The site on this EthD domain-containing protein from Halomonadaceae poses a problem of mixed chemistry. Aliphatic and aromatic side chains lie among charged groups and a loop with exposed backbone, so a binder must cover nonpolar surface without stranding the polar atoms beside it. The starting design is a 64-residue minibinder with two helices and an N-terminal loop. All structures and outcomes here are computed, and no statement about binding has been tested by experiment.

Target sequence: MRYLAADDSDVMFHHNLKFCKGILQSPSMMRELDPNLSGVVSRYEAVHTDREKEAVFEEVRKAHYPHIPSRMGALYLFPDLDTAIKANQRWWGGKRSLYGAIIQKGSSSFTADSKWLDCTAAEFEESAHSYFSGERTNDPCLEVIVMGTIEVSEAPVNA

Starting binder sequence: GAPASALSSGGRSNTVVALEREFEELDRELMTLFERYFGGENREETARQIKEVNAKMLAVAARL

The two are predicted to dock like this:
Amino acid sequence: MRYLAADDSDVMFHHNLKFCKGILQSPSMMRELDPNLSGVVSRYEAVHTDREKEAVFEEVRKAHYPHIPSRMGALYLFPDLDTAIKANQRWWGGKRSLYGAIIQKGSSSFTADSKWLDCTAAEFEESAHSYFSGERTNDPCLEVIVMGTIEVSEAPVNA
Amino acid sequence: GAPASALSSGGRSNTVVALEREFEELDRELMTLFERYFGGENREETARQIKEVNAKMLAVAARL
């Protein structure tokens, strides 16, 4: 069981729940399966996206860790409820709804320390290697990136 | 990880409030277009509209 911290204002999230009966598909899988949607970005990708940082991370992944799913258009989960609660409080003031999430068969996922994303432009390449190699910082904040589909709980666990 | 949302910051200027409102309006329009796309005909034109609205959302987000 993993955990999704949903932004209640995210229309793409609600569209997928409404139209797909509690099954969420990552934007990356959606774009791979439907060429008409190439280039479409999720709300997550649009907000606070450091595009230069993400481009360097993706180049490092493609070159050295091609077995790991891309962060671009991934679903982002937390590995356990305690991590999700702490991240929700730290990043969103406890305001996000937390849903139980089960990664579906055929999906690709990878657990990494999101603290490596807190880096300067001079550190992008080195931090990308640490992220994709599975290295942990001294105070890790683990996330699970998913390319594929997840099944989310009908109701949030923190309602 | 998941980035902190600028949309949740307190003490916002009138310009930031206007941009947040524009972003939310574009997001709602995008929802309507996705419903049309997955439920209907004219998929190529609807996909073009989705891409156009999505590009506007990126431009607004970059100003936040």

In the starting model, the binder's first helix lies against target V11, M12, H15 and R43, while its second follows the target loop from D34 to V41. Mutations always refer to the binder, and each variant is compared with the parent sequence, the best design up to that point.

## Variant 1: positions 5, 38 and 61

S5→F + F38→Q + A61→L gives a much lower predicted affinity. In the parent, binder F38 packs against target H15, while S5 and A61 only graze the target. Glutamine gives up that aromatic contact, and the other mutations add bulk at the margins. No reliable pose emerges, leaving the cause open.

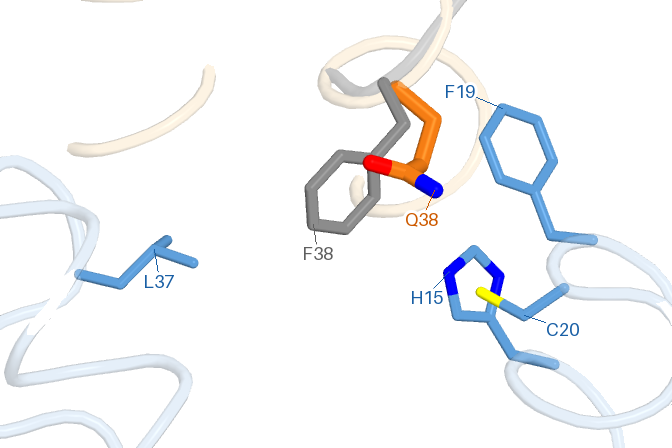
F38→Q is overlaid on the parent pose near target H15 and L37, with the old side chain gray, the new one orange and target residues blue. These views use one predicted model apiece and draw its polar contacts as dashes; the text follows the consensus of the predictions, so the two can differ.

## Variant 2: positions 24, 27 and 28

E24→P + D27→P + R28→K is expected to hurt severely. Binder E24 and D27 both form salt bridges with target R43 in the parent. The variant cannot be placed with confidence, plausibly because proline removes both charges and disrupts the first helix's backbone hydrogen bonds.

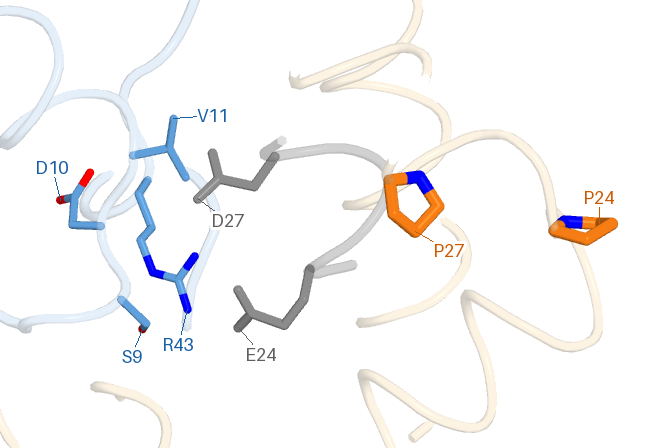
E24→P and D27→P are overlaid on the parent pose near target V11 and R43.

## Variant 3: positions 3, 23 and 54

P3→L + F23→Y + N54→Y is far inferior by the score, and its binding mode is uncertain. In the parent, P3 skims target Y44 and W92, F23 rests on target R43 and V47, and N54 hydrogen-bonds to the backbone of target V41. A tyrosine may not fit in place of that small amide.

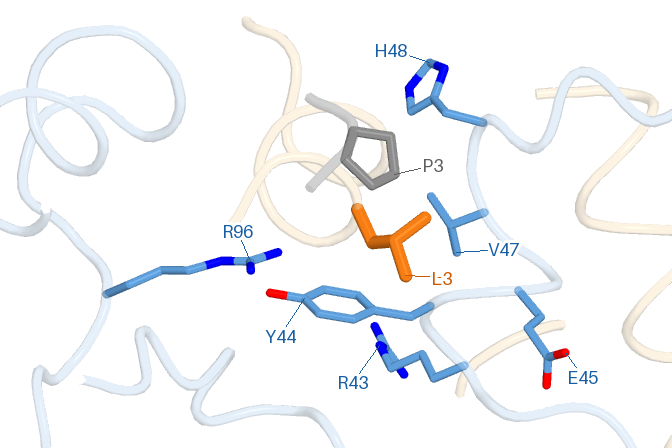
P3→L is overlaid on the parent pose near target Y44 and V47.

## Variant 4: positions 4, 24, 34 and 51

With A4→R + E24→L + F34→L + K51→F, predicted affinity is lower. The mutations remove the groups that pair binder E24 with target R43 and binder K51 with the backbone of target N36. They also shrink F34, which covers target M12, H15 and L37. Without a dependable structure, these effects cannot be separated.

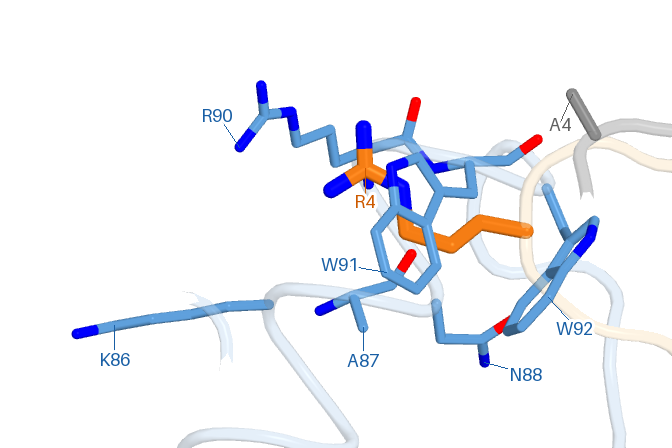
A4→R is overlaid on the parent pose near target W91 and W92.

## Variant 5: positions 3, 34 and 47

P3→V + F34→T + A47→Q is expected to hurt greatly. Threonine, small and partly polar, probably covers target M12 and L37 poorly, and glutamine needs more room than the alanine lying against target N36. Both explanations are tentative, since the complex is not confidently modelled.

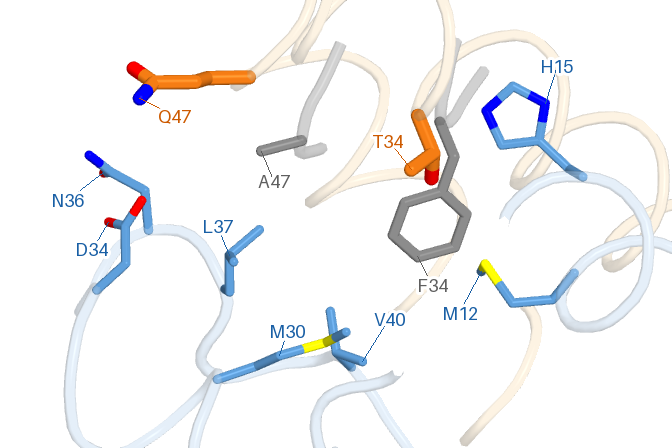
F34→T and A47→Q are shown with target M12, H15, N36 and L37.

## Variant 6: positions 24, 27, 43 and 51

E24→F + D27→E + R43→I + K51→M ranks as inferior by the score and yields no trustworthy pose. Three charged side chains become nonpolar, including the binder's own R43, which pairs with target D34. Added hydrophobicity seems a poor exchange for the polar links to target D34, N36 and R43.

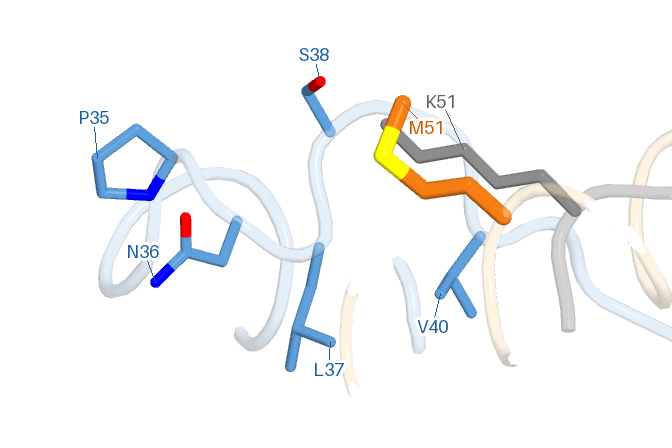
K51→M is shown beside target N36 and L37.

## Variant 7: positions 5, 24, 37 and 62

For S5→D + E24→L + Y37→H + A62→E, predicted affinity is far lower. The parent's Y37 hydrogen-bonds to target D34 and N36 while packing on L37, a double role that the shorter histidine may not fill. The acid facing target R43 is also lost, and the variant's placement is unresolved.

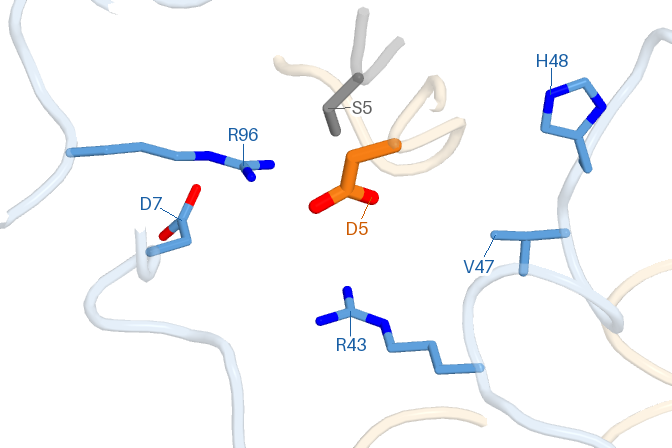
S5→D is shown near target R43 and V47.

## Variant 8: positions 6, 7 and 24

A6→L + L7→M + E24→Q is expected to hurt. Binder A6 and L7 make only glancing contact with target V47 and R43, respectively. Glutamine keeps the shape of E24 without its charge, which suggests that the salt bridge to target R43 matters, although there is no credible pose to check.

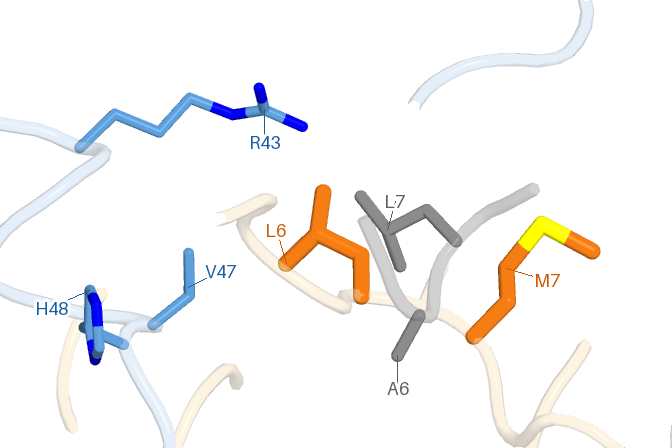
A6→L and L7→M are shown near target R43 and V47.

## Variant 9: positions 1, 4, 35 and 47

G1→L + A4→K + E35→L + A47→E proves much inferior by the score. In the parent, the G1 backbone hydrogen-bonds to target E143 and E35 pairs with target K18. Leucine cannot make that salt bridge, and glutamate at 47 may crowd target N36. The model settles on no clear arrangement.

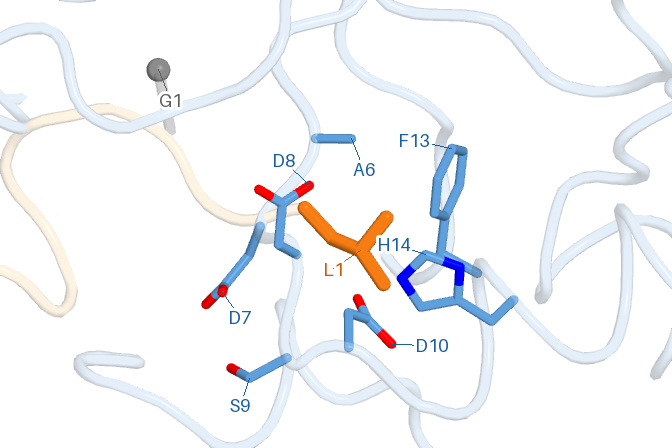
G1→L is overlaid on the parent pose near target D7, D8 and S9.

## Variant 10: positions 2, 38 and 54

A2→V + F38→Y + N54→H leaves predicted affinity much lower, with no convincing pose. The parent residues touch target Y44, H15 and V40, respectively, and each grows modestly. Histidine can form hydrogen bonds, but its ring may not reproduce the fit of asparagine against the target backbone.

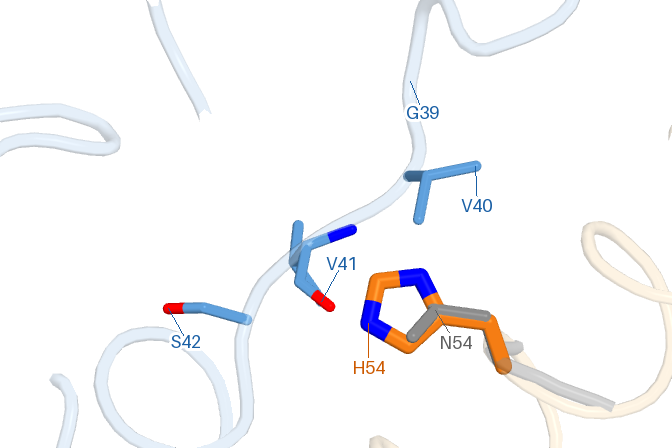
N54→H is overlaid on the parent pose beside target G39, V40 and V41.

## Variant 11: positions 2, 4 and 7

A2→I + A4→L + L7→W is expected to make little difference. Where alanine packed on target Y44, binder I2 only brushes Y44, W91, W92 and R96, and neither L4 nor W7 holds a lasting contact. Nonpolar bulk on this loop apparently offers little unless it settles against the target. The starting design remains the parent sequence.

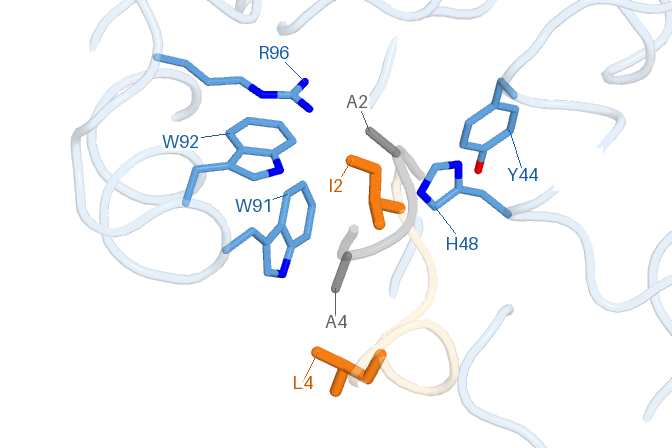
A2→I and A4→L are shown near target Y44, W91 and W92.

## Variant 12: positions 4, 54 and 62

A4→L + N54→R + A62→H is markedly inferior by the score, and no firm pose is found. Leucine at 4 was tolerated in the previous variant, and A62 has no stable contact. Suspicion therefore falls on N54→R, which puts a long cation where a compact amide meets target V40 and V41.

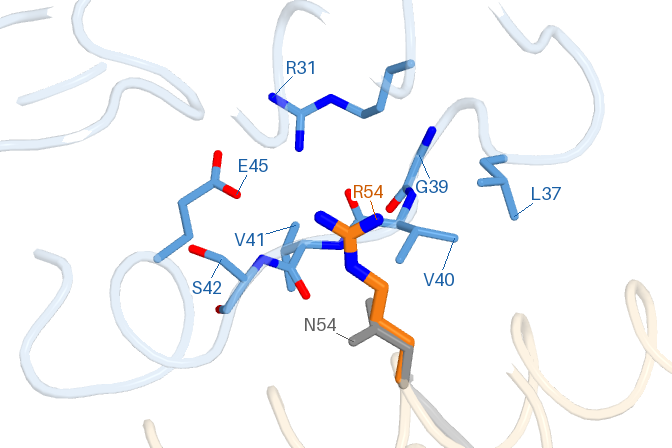
N54→R is overlaid on the parent pose near target V40, V41 and S42.

## Variant 13: positions 2, 4, 23 and 34

With A2→P + A4→R + F23→Y + F34→L, predicted affinity is much higher, and this becomes the parent sequence. The pose shifts. Binder R4 packs on target W91 and forms a salt bridge with D118, where alanine scarcely reached the surface. Arginine suits such a spot, since it can lie against an aromatic ring and still pair with an acid. Binder P2 meets target Y76 and may stiffen its own loop. Binder Y23 stays on target R43, while L34 keeps target L37 and exchanges M12 and H15 for M30.

Elsewhere, binder E24 and R28 gain contact with target V11, and M31 moves from V11 to M12. Binder D27 loses its salt bridge and F38 leaves target H15. Three of these mutations appeared earlier in variants that fared worse, so the credit belongs to the combination.

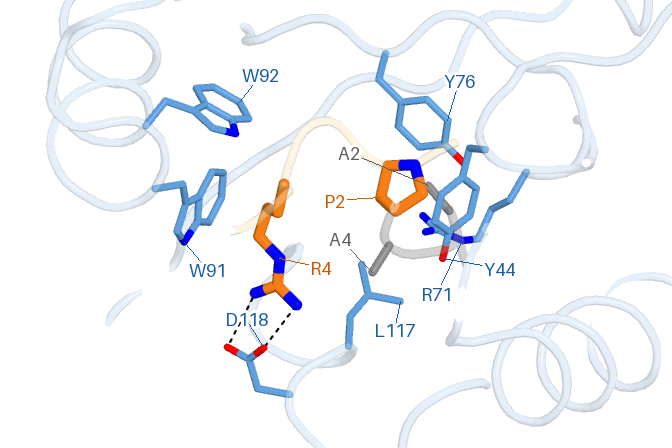
A2→P and A4→R are shown near target Y76, W91 and D118, with the old binder laid onto the new pose.

## Variant 14: positions 4, 37 and 54

R4→L + Y37→Q + N54→I is expected to hurt badly. Leucine cannot pair with target D118, glutamine lacks the ring that lies on target L37, and isoleucine brings a branched, nonpolar group to target G39 and V40. Any of these could explain why no well-defined complex results.

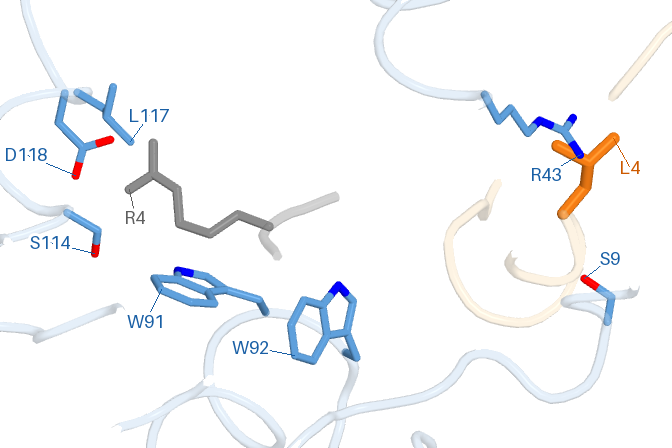
R4→L is overlaid on the parent pose near target W91, S114 and D118.

## Variant 15: positions 24, 27 and 31

E24→D + D27→Q + M31→L is superior by the score and is carried forward as the parent sequence. Binder D24 keeps its contact with target V11 and adds a salt bridge to target R43, perhaps because the shorter acid is better positioned. Binder Q27 still packs on target V11, shedding a charge that had lost its partner. Binder L31 adds target V11 to the M12 and H15 that methionine covered. Both ion pairing and packing may contribute, as no mutation is tested alone.

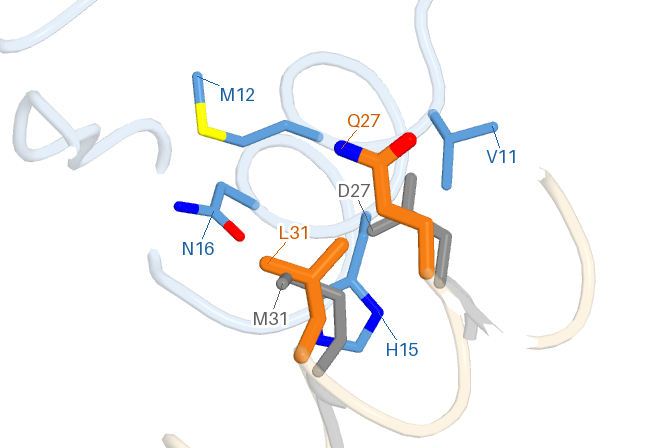
M31→L and D27→Q are shown with target V11, M12 and H15.

## Variant 16: positions 4, 32, 35 and 37

After R4→D + T32→L + E35→Q + Y37→K, predicted affinity is sharply lower. In the current parent, R4 packs on target W91 and hydrogen-bonds to S114, whereas aspartate holds no contact. Binder Q35 touches target H15 and F19 but lacks glutamate's hydrogen bond to H15, and L32 points to no steady partner. Binder K37 forms a salt bridge with target D34 but gives up tyrosine's contacts with N36 and L37.

The pose shifts, taking binder Y23 off target R43 and A46. Its new hydrogen bonds to the backbone of target G39 and V41 apparently do not compensate.

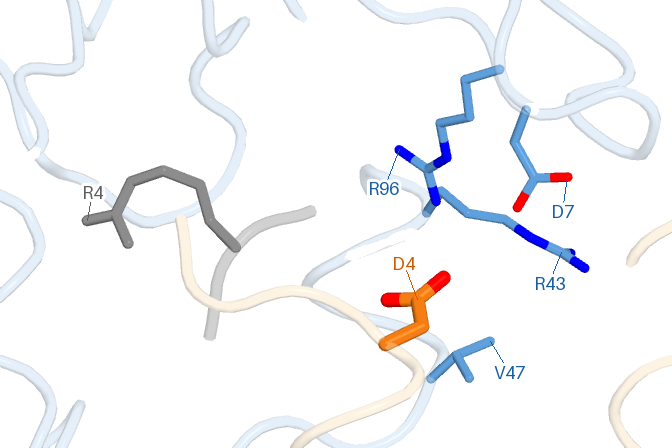
R4→D is shown near target D7, R43 and R96, with the old binder laid onto the new pose.

## Variant 17: positions 6, 23 and 31

A6→L + Y23→F + L31→S is expected to hurt. Binder L6 only grazes target R96, and F23 adds target V47 to tyrosine's contacts. Binder S31 retains target M12 and H15 and hydrogen-bonds to N16, but loses V11. Poorer cover of this nonpolar patch is a likely cost, though the missing tyrosine hydroxyl may also matter.

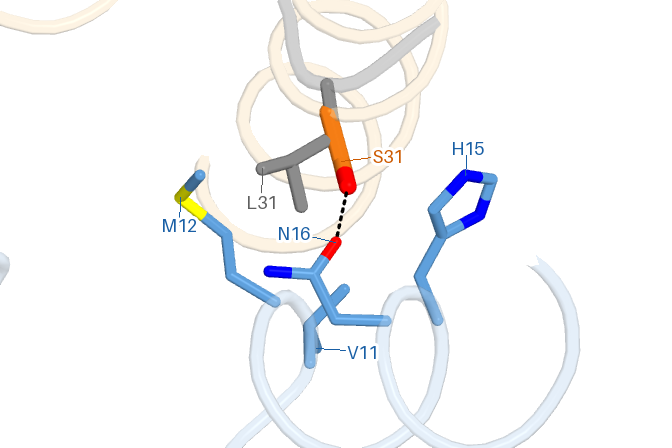
L31→S is shown with target V11, M12, H15 and N16.

## Variant 18: positions 24, 35 and 58

D24→L + E35→V + L58→I is far inferior by the score. Binder L24 loses the salt bridge to target R43 and hardly reaches V11, while V35 loses the hydrogen bond to target H15 and the packing on C20. Binder I58 makes only faint contact with target V41. Binder L34 also releases target M30 and L37, and K51 loses its hydrogen bond to target N36, suggesting that the two acids help seat the wider interface.

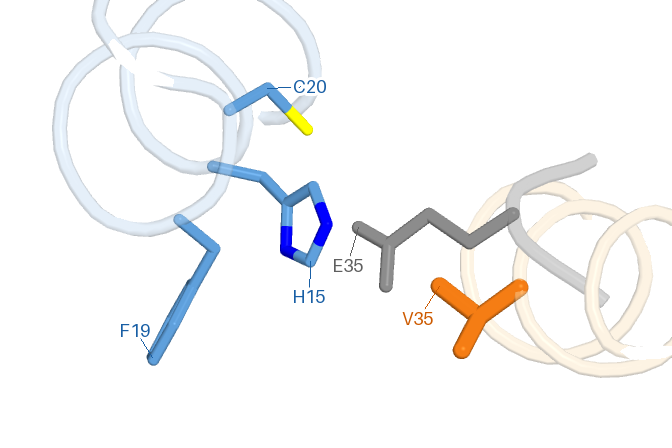
E35→V is shown beside target H15, F19 and C20.

## What the predictions favor

The best design overall is variant 15, which carries A2→P + A4→R + F23→Y + E24→D + D27→Q + M31→L + F34→L. Its predicted affinity is much higher than that of the start, and its interface is modelled with confidence.

Final binder sequence: GPPRSALSSGGRSNTVVALEREYDELQRELLTLLERYFGGENREETARQIKEVNAKMLAVAARL

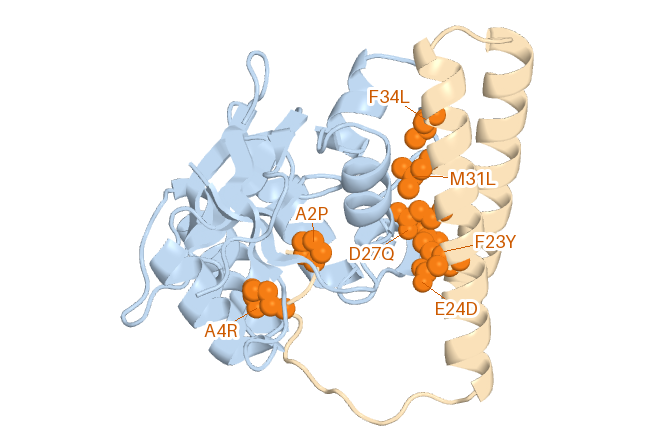
The final complex is shown with the target pale blue, the binder pale orange and side chains that differ from the start as orange spheres.

Because mutations came in groups, these preferences are inferences. The predictions favor a nonpolar center, with leucine at binder position 31 against target V11, M12 and H15, and leucine at 34 against target M30 and L37, supported by binder F38 and I50. Around it they favor matched polar groups: acids at 20 and 24 for target R43, glutamate at 35 for target H15, and arginine at 43 for target D34. The target loop is best met by tyrosine at 37, alanine at 47, lysine at 51 and asparagine at 54. At the other end, binder Y23 rests on target R43 and A46, P2 and P3 lie on target aromatic rings, and R4 engages target W91 and S114.

The predictions disfavor removing the acid at 24 or 35, replacing Y37, K51 or N54, and enlarging A47, as every variant that does so fares worse. Small polar residues at 31 or 34, proline within the first helix and nonpolar bulk in place of a paired charge are likewise best avoided.